# Mutations in a minibinder against a MarR family regulator

The target was a DNA-binding transcriptional regulator of the MarR family, from Actinomycetes. Its site comprised a short extended segment and the helices on either side.

Target sequence: MGTAEDLELAEALEALLQRVACSQADSDLESMAGRDMSLTQFRCLVALAVEDEAIPIHQLAEQLHMSLPTAGRTIDRLVAQHLVIRREDPHDRRVRRVCVSAEGKQVVTGIDKARHEALLAFVHSLDPSDSARLQDALRPIVGPTSPQQHRLEGRHA

Starting binder: MSDAAAAALIFEIFWTLAPIVPPDSDVDVTLTVDVDPDGEHYDTTLRIRRGDRTTVFRFRAPRRR

Predicted starting complex, target first:
């Protein structure tokens, strides 16, 4: 059983998370308006969005540790939604390559930008002294920026 | 909690679950966002399927344009 102070802190953190989520919600909901997306579809879309070139479907399946039939079915659904483009390999017509469409890239990058902008707006709404205190409090908890955080955003390119 | 806040939280949970749930597991999570006929609201549905069991969360949120 936590202390009363622990409960009050947990409630404050919950309110903060809700405030940030609410400030980005319209952009997130508009990105998804008219769409039906599974987690597996989202993982494929994100992985393709960081690729510079169309890749073979089997490569995508290997990268995401999914079966080739699952990858194929997932790609079919994303193509039907116009989020992914299927192309023939220029050197082997039997190989199907896939890449994210412009619309698909906007879904992925729009969500990332909306979250970043919501967080910046929240920080800008704070008095400078509150912002400094929050930063000081967070630093020992989050510690040095993890290389793996940067890896998720940049290294798949 | 308002319907808009609930919809935002469900959406955040969906994006948080994406890197955690294995792609070939018996758990399937789907997010659907529709715009109501009046053009003024989102109708948001989160489905969590595990085997034969499905849990559905539905929220209606105001649309800001």
């Amino acid at each position: 059983m936590g202390t009363a102070e622990d409960l009050e802190l947990a409630e404050a953190l919950e309110a903060l998370l809700q405030r940030v989520a609410c400030s980005q919600a319209d952009s997130d909901l508009e990105s998804m308006a008219g769409r039906d997306m599974s987690l597996t579809q989202f993982r494929c879309l994100v992985a393709l969005a960081v690729e510079d070139e169309a890749i073979p479907i089997h490569q995508l399946a290997e990268q995401l540790h999914m079966s080739l039939p699952t990858a194929g079915r997932t790609i079919d659904r994303l193509v039907a939604q116009h989020l992914v483009i299927r192309r023939e390999d220029p050197h082997d017509r039997r190989v199907r390559r896939v890449c994210v469409s412009a619309e698909g890239k906007q879904v992925v990058t729009g969500i990332d930008k909306a979250r970043h902008e919501a967080l910046l707006a929240f920080v800008h709404s704070l008095d400078p002294s509150d912002s400094a205190r929050l930063q000081d409090a967070l630093r020992p908890i989050v510690g040095p920026t993890s290389p793996q955080q940067h890896r998720l955003e940049g290294r798949h390119a | 909690m308002s319907d808009a806040a609930a919809a935002a939280l469900i959406f955040e949970i969906f994006w948080t679950l994406a890197p955690i749930v294995p792609p070939d597991s018996d758990v399937d999570v789907t997010l659907t966002v529709d715009v109501d006929p009046d053009g003024e609201h989102y109708d948001t549905t989160l489905r969590i399927r595990r085997g034969d069991r499905t849990t559905v969360f539905r929220f209606r949120a105001p649309r800001r344009r």

The 65-residue binder laid its first helix across the site and paired its first strand with the extended segment. All structures and binding outcomes here were computed, and none was measured in an assay. Each round mutated the best binder so far, called the reference.

## Round 1: F11N and L31R

Binder helix residue F11 packed on target D28 and M32, and strand residue L31 shared backbone hydrogen bonding with target M37. The variant was predicted to bind more loosely than the reference. Its pose was uncertain, but polar side chains may have suited these methionine-lined positions poorly.

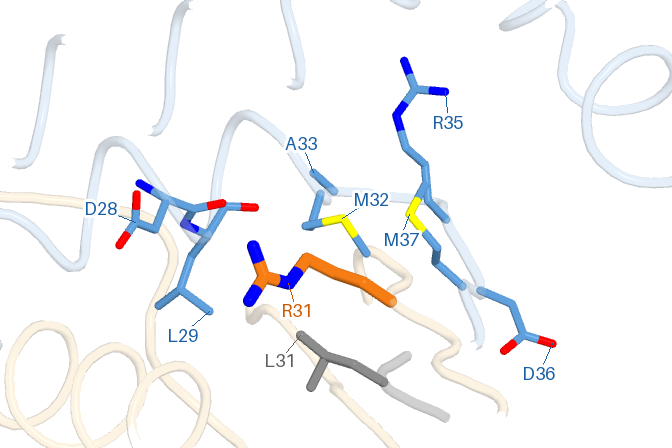
L31R, overlaid on the earlier pose near target M32 and M37, with the old side chain gray, the new one orange and target residues blue. Each close-up shows one of several predicted models, with close polar atoms joined by dashes; the description keeps to bonds found in a majority of the models.

## Round 2: F11M, P23F and A61N

Binder F11 lay against target D28 and M32, loop residue P23 rested on target M66, and A61 grazed target L29. The variant was expected to associate about as readily as the reference and was not kept. Methionine preserved the nonpolar character of position 11, but no reliable pose showed its fit.

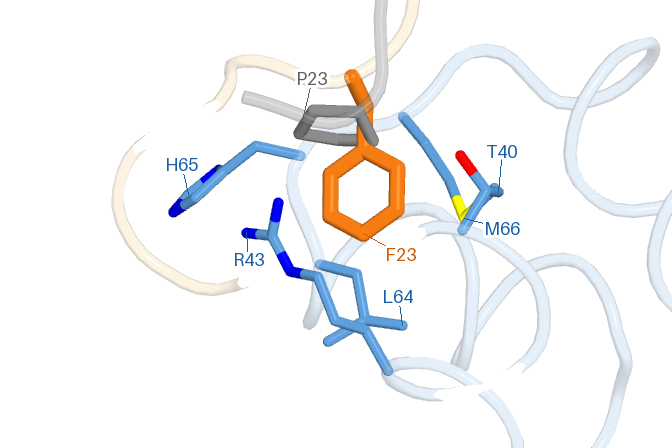
P23F beside target R43, H65 and M66.

## Round 3: A18R and R64M

Binder A18 brushed target L39 and R43, and R64 brushed target D26. In the modelled complex, the variant bound about as favorably as the reference, which stayed. Its placement was unresolved, though neither mutation removed a substantial contact.

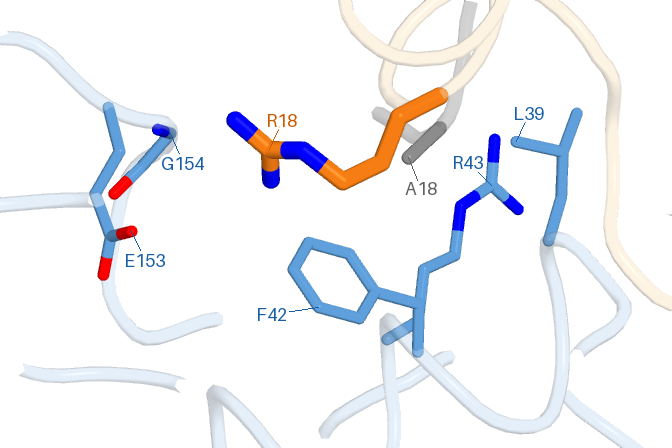
A18R near target L39, F42 and R43.

## Round 4: A4R and F59V

Neither A4, early in the binder helix, nor F59, in the third strand, touched the target steadily. Predicted binding was tighter, and this variant became the reference. Binder R4 packed on target D26 and formed a salt bridge with it, while L31 gained packing on target M32. V59 made no steady contact. The charge pair was the likelier cause, though it was not tested alone.

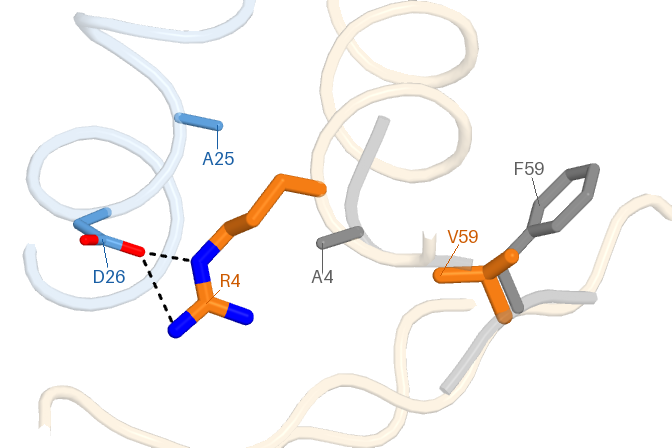
The A4R and F59V variant, with target A25 and D26.

## Round 5: L17M, V29Q and L31I

Binder L17 and V29 packed on target L39, and L31 on target M32. V29 and L31 also supplied backbone pairing. The variant was computed to associate less readily and had no dependable pose. Polar glutamine beside a leucine, or altered side-chain shapes, may have disturbed the packing.

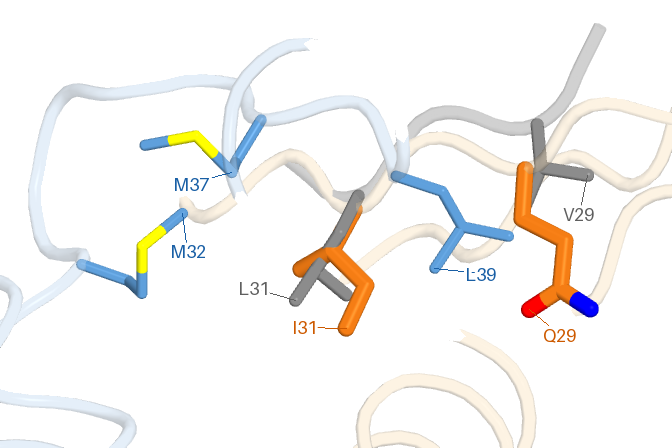
L31I and V29Q alongside target M32, M37 and L39.

## Round 6: P19R and D34R

Binder P19 lightly touched target R43 and R155, and strand residue D34 grazed target G34. The modelled variant bound more favorably and was carried forward. Binder R34 formed a salt bridge with target D36 and hydrogen-bonded to the backbone of target R35. R19 had no steady partner. The binder's L17 backbone gained a hydrogen bond to target R43, while P23 left target M66. Reversing the charge beside an aspartate probably helped.

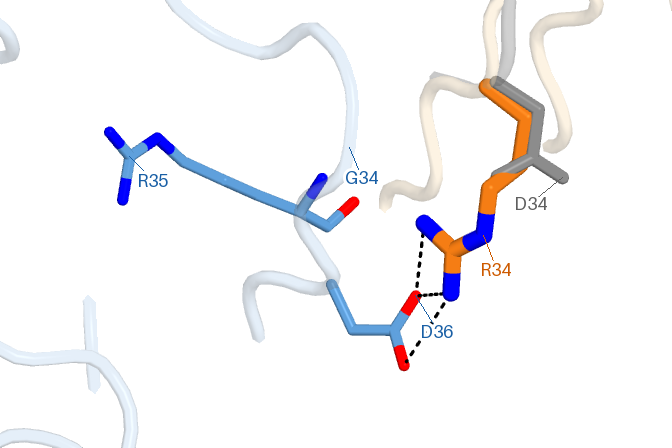
D34R next to target G34, R35 and D36.

## Round 7: F14L, L31K and Y42L

Binder F14 packed against target M37, S38, L39 and F42, and L31 against target M32. Y42, in the binder's second strand, contacted target L29 and hydrogen-bonded to E30. Predicted binding was far looser, and no pose was trustworthy. Losing both aromatic rings while placing a charge near methionine plausibly undermined the hydrophobic interface.

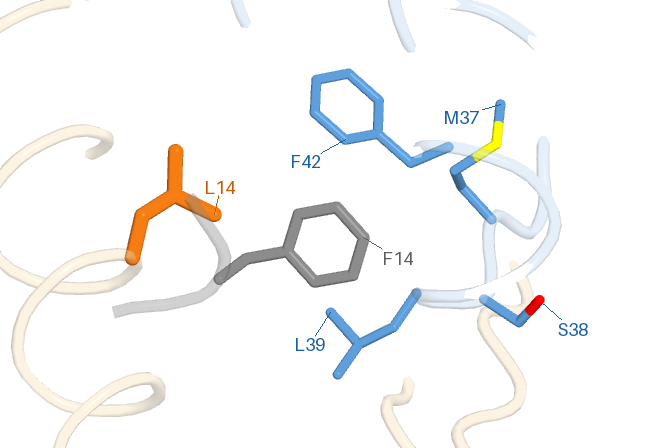
F14L overlaid on the earlier pose, with target M37, L39 and F42.

## Round 8: V29M, L31E and R34G

Binder V29 and L31 paired with target L39 and M37, and R34 held target R35 and D36. The variant was expected to associate far less readily, and its position could not be established. Glycine removed the salt bridge and favors strands poorly, while glutamate brought acid near target D36. Either could have weakened the pairing.

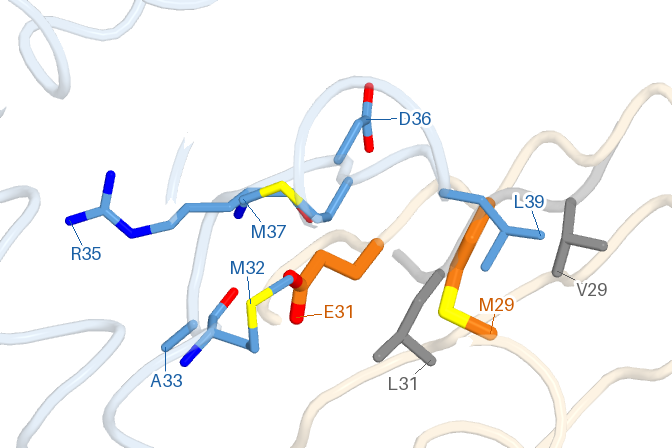
V29M and L31E overlaid on the earlier pose, near target M32, D36, M37 and L39.

## Round 9: V33M and T44N

Binder V33 packed on target M32 and A33 and paired with the backbone of target G34 and R35. Second-strand T44 skimmed target L29. The modelled variant bound less favorably, without a settled pose. Both mutations replaced β-branched residues, which stabilize strands, so the sheet may have suffered.

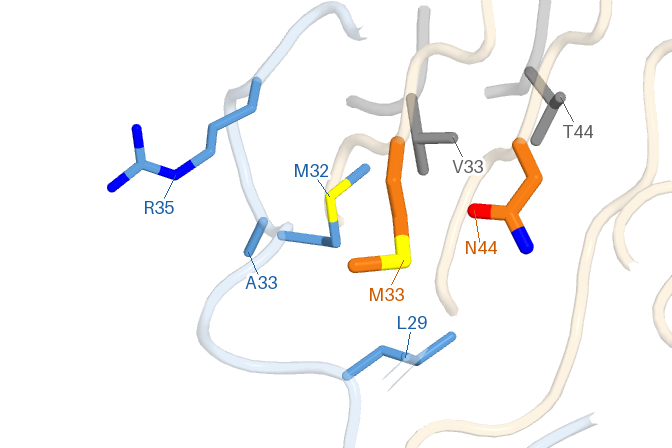
V33M and T44N near target L29, M32 and A33.

## Round 10: W15L and T32S

Binder helix residue W15 packed on target F42 and I111, and strand residue T32 hydrogen-bonded to target D36. The variant was predicted to bind more tightly and replaced the reference. L15 packed on target F42 and R115, and S32 kept the hydrogen bond. Binder F11 exchanged target L29 for I111, and R4 lost its packing on target D26 but kept the salt bridge. Binder E12 gained a hydrogen bond to target Q24, though it also approached the like-charged D28. The smaller leucine may have let the helix settle differently.

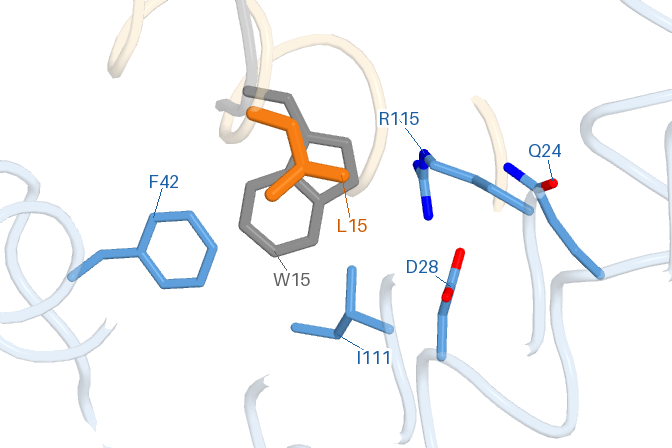
W15L among target F42, I111 and R115.

## Round 11: E12Q, V35R and E40R

Binder E12 hydrogen-bonded to target Q24 and formed a salt bridge with R115, close to D28. Binder V35 grazed target A33, and E40 had no steady partner. Computed association was about unchanged, so the reference stood. Q12 made only faint contacts and R40 no steady ones, but binder R35 packed on target A33 and formed a salt bridge with E30. Gains and losses may have cancelled.

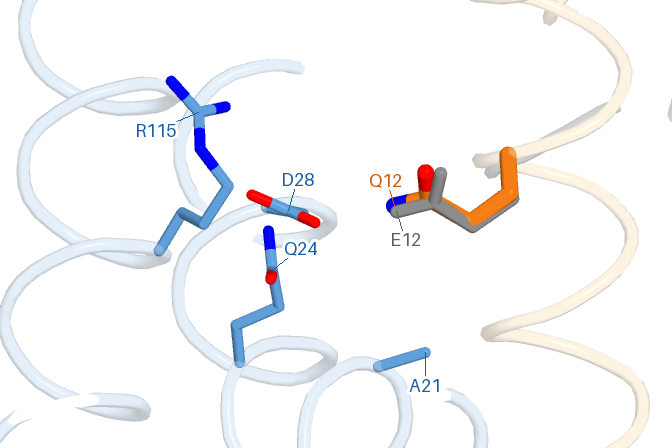
E12Q near target Q24, D28 and R115.

## Round 12: V29F and V33E

Binder V29 packed on target L39, and V33 on target L29, M32 and A33. In the model, the variant bound less favorably. Both new residues retained that packing and the backbone pairing, though binder T44 lost contact with target L29. The contacts explained little, but glutamate against a nonpolar patch was a possible cost.

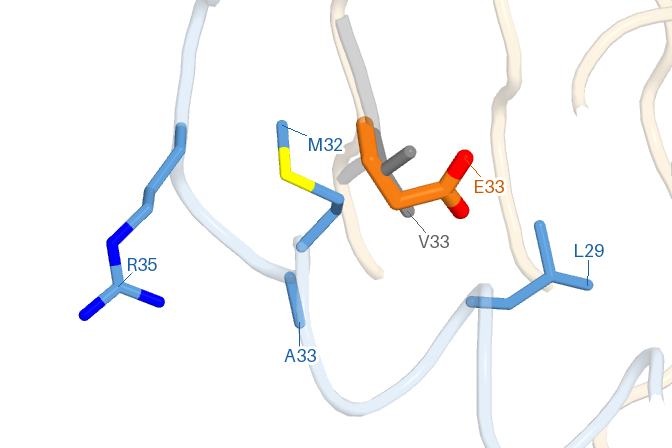
V33E against target L29, M32 and A33.

## Round 13: E12K, V21A and P23D

Binder E12 engaged target Q24 and R115. In the binder loop, V21 packed on target L39 and P23 on target H65. Predicted binding was looser. K12 lost its partners, and A21 kept only its backbone hydrogen bond to target R43. D23 stayed on target H65 and added a salt bridge with R43, which apparently did not offset the losses.

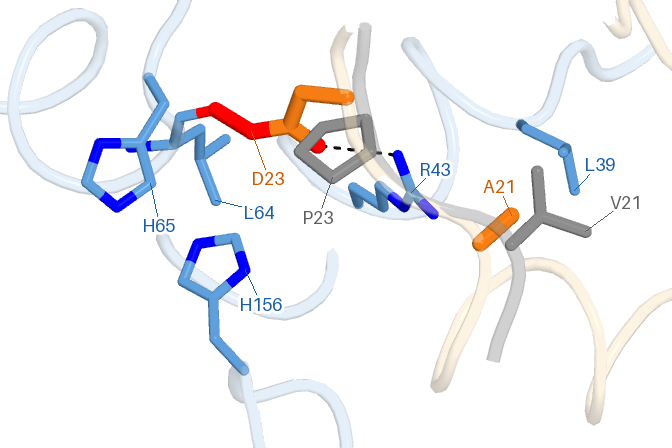
P23D and V21A near target L39, R43 and H65.

## Round 14: E12L and P23A

Binder E12 linked target Q24 and R115, and P23 rested on target H65. The variant was expected to associate less readily. L12 had no steady contact and A23 only marginal ones, although binder A7 and A8 gained packing on target L29 and A25, respectively. Lost polar bonds or a more flexible loop could have been responsible.

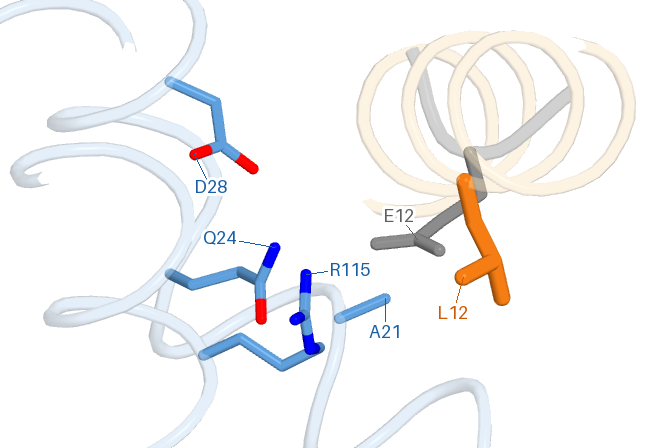
E12L near target Q24, D28 and R115.

## Round 15: L15I and R34L

Binder L15 packed on target F42 and R115, while R34 bonded to target R35 and D36. Modelled binding was less favorable. I15 only skimmed its neighbors, and L34 merely brushed target G34. Isoleucine's branching probably fitted less well, and leucine could not replace arginine's polar bonds.

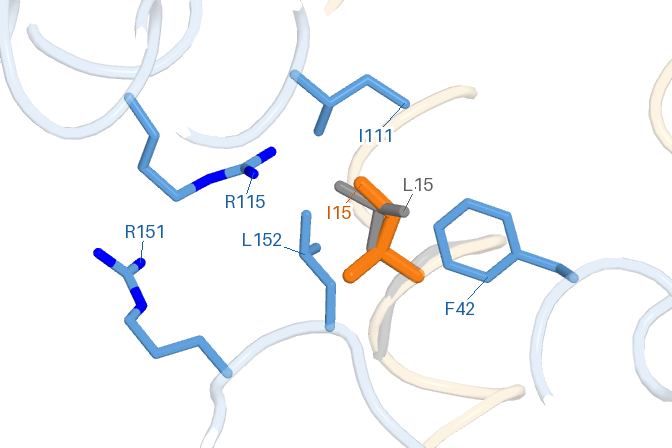
L15I beside target F42, I111 and R115.

## Round 16: R4Q and F14W

Binder R4 formed a salt bridge with target D26, and F14 lay against target M37, S38, L39 and F42. The variant was predicted to bind much like the reference and was set aside. Q4 lost the bridge. W14 exchanged target S38 for M32 and hydrogen-bonded to the M37 backbone, and binder T30 gained packing on target D36. These additions may have balanced the loss.

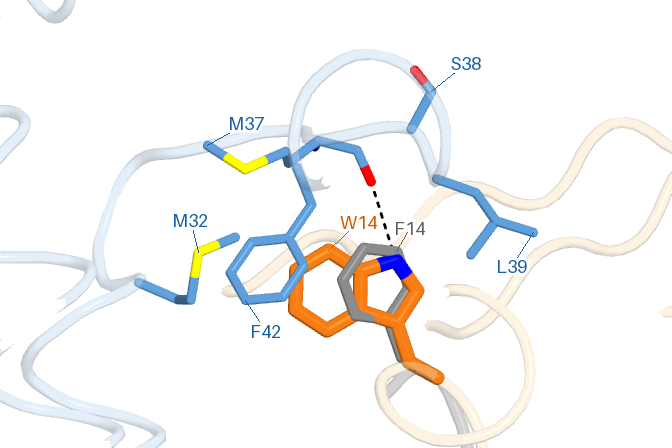
F14W among target M32, M37, L39 and F42.

## Round 17: L9M, V35I and T44I

Binder helix residue L9 had no steady contact, V35 grazed target A33, and T44 packed on target L29. The variant was computed to associate more readily and became the reference. I35 packed on target A33 and I44 remained on L29, while M9 had no steady partner. The isoleucines probably covered this nonpolar patch better while preserving β-branching.

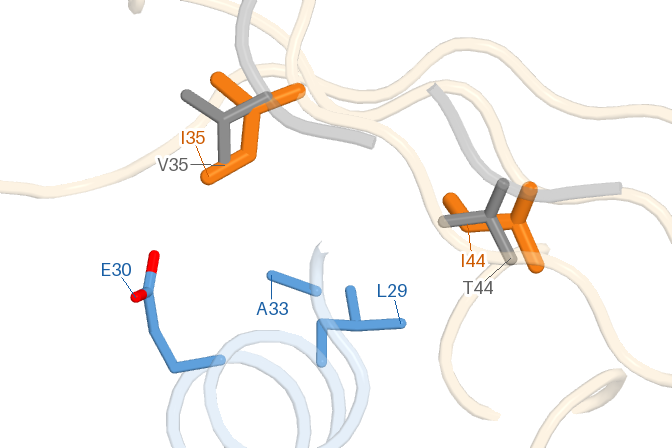
V35I and T44I near target L29, E30 and A33.

## Round 18: D3P and D38S

Neither D3, at the start of the binder helix, nor loop residue D38 contacted the target steadily. The modelled variant bound about as favorably and was not adopted. Both positions remained uninvolved, and a new salt bridge from binder R65 to target E30 brought no evident benefit.

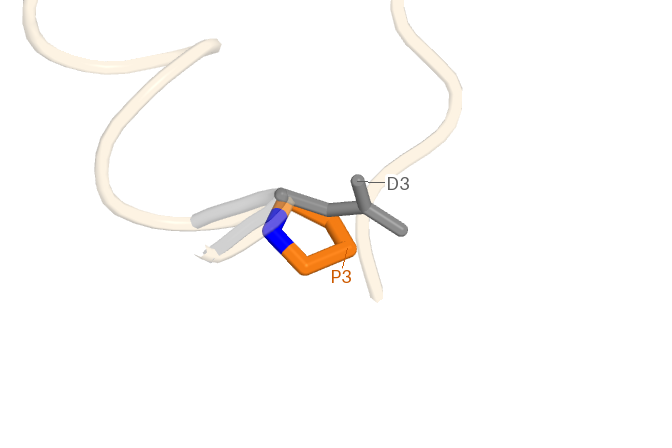
D3P, with no target residue close enough to draw.

## Round 19: I13L, D38S and F57R

Binder I13 in the helix, D38 in a loop and F57 in the third strand all lacked steady target contacts. Predicted binding was tighter, and the variant was kept. The replacements also lacked steady contacts, so the interface did not explain the gain. Effects on the binder's fold or net charge were possible.

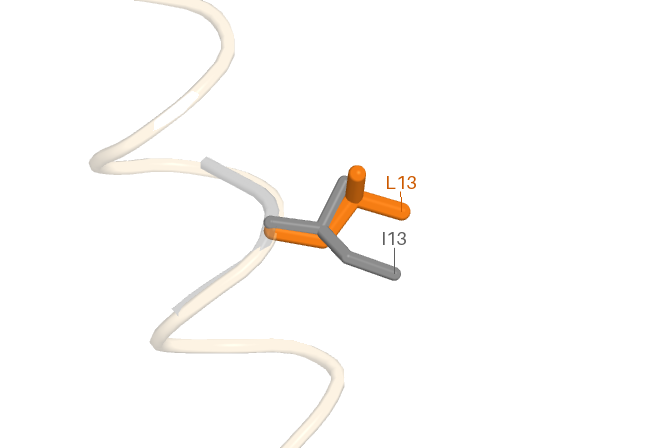
I13L, with no target residue within drawing range.

## The resulting design

The round 19 variant was the best overall, with a confidently modelled interface and far better predicted binding than the start. It carried A4R, L9M, I13L, W15L, P19R, T32S, D34R, V35I, D38S, T44I, F57R and F59V.

Final binder: MSDRAAAAMIFELFLTLARIVPPDSDVDVTLSVRIDPSGEHYDITLRIRRGDRTTVRRVRAPRRR

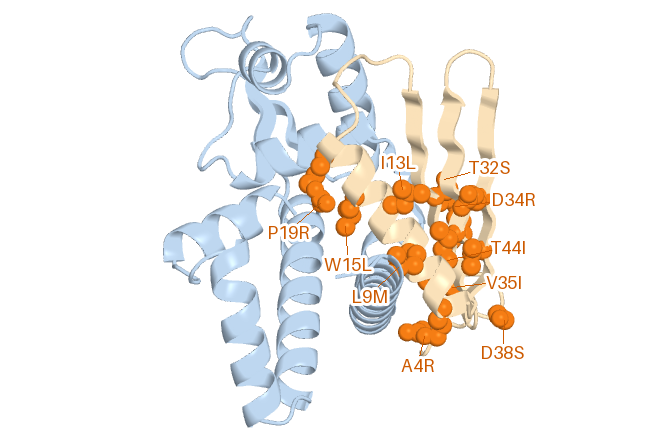
The final complex, with the target pale blue, the binder pale orange and side chains that differ from the start as orange spheres.

## What the target wanted

Mutations were always tested in groups, so individual preferences remained inferences. The predictions favored a binder strand paired with the target backbone between G34 and L39, with V29, L31 and V33 retained. On the binder helix, they favored a large nonpolar residue at 11 against target M32 and I111, an aromatic at 14 against target M37, L39 and F42, and leucine at 15 against target F42. Binder I35, Y42 and I44 covered the patch around target L29 and A33.

Around this core, the predictions favored complementary charges: binder R4 and R64 at target D26, R34 at target D36, and R63 and R65 at target E30. Binder E12 suited target Q24 and R115, and a hydroxyl at binder position 32 suited target D36.

The changes to avoid, judging by predicted binding, were polar or charged side chains at binder positions 29, 31 and 33, and removal of R34. Even nonpolar replacements at 29, 31 and 33 appeared only in variants that fared worse, as did lysine or leucine at 12 and the joint loss of the rings at 14 and 42.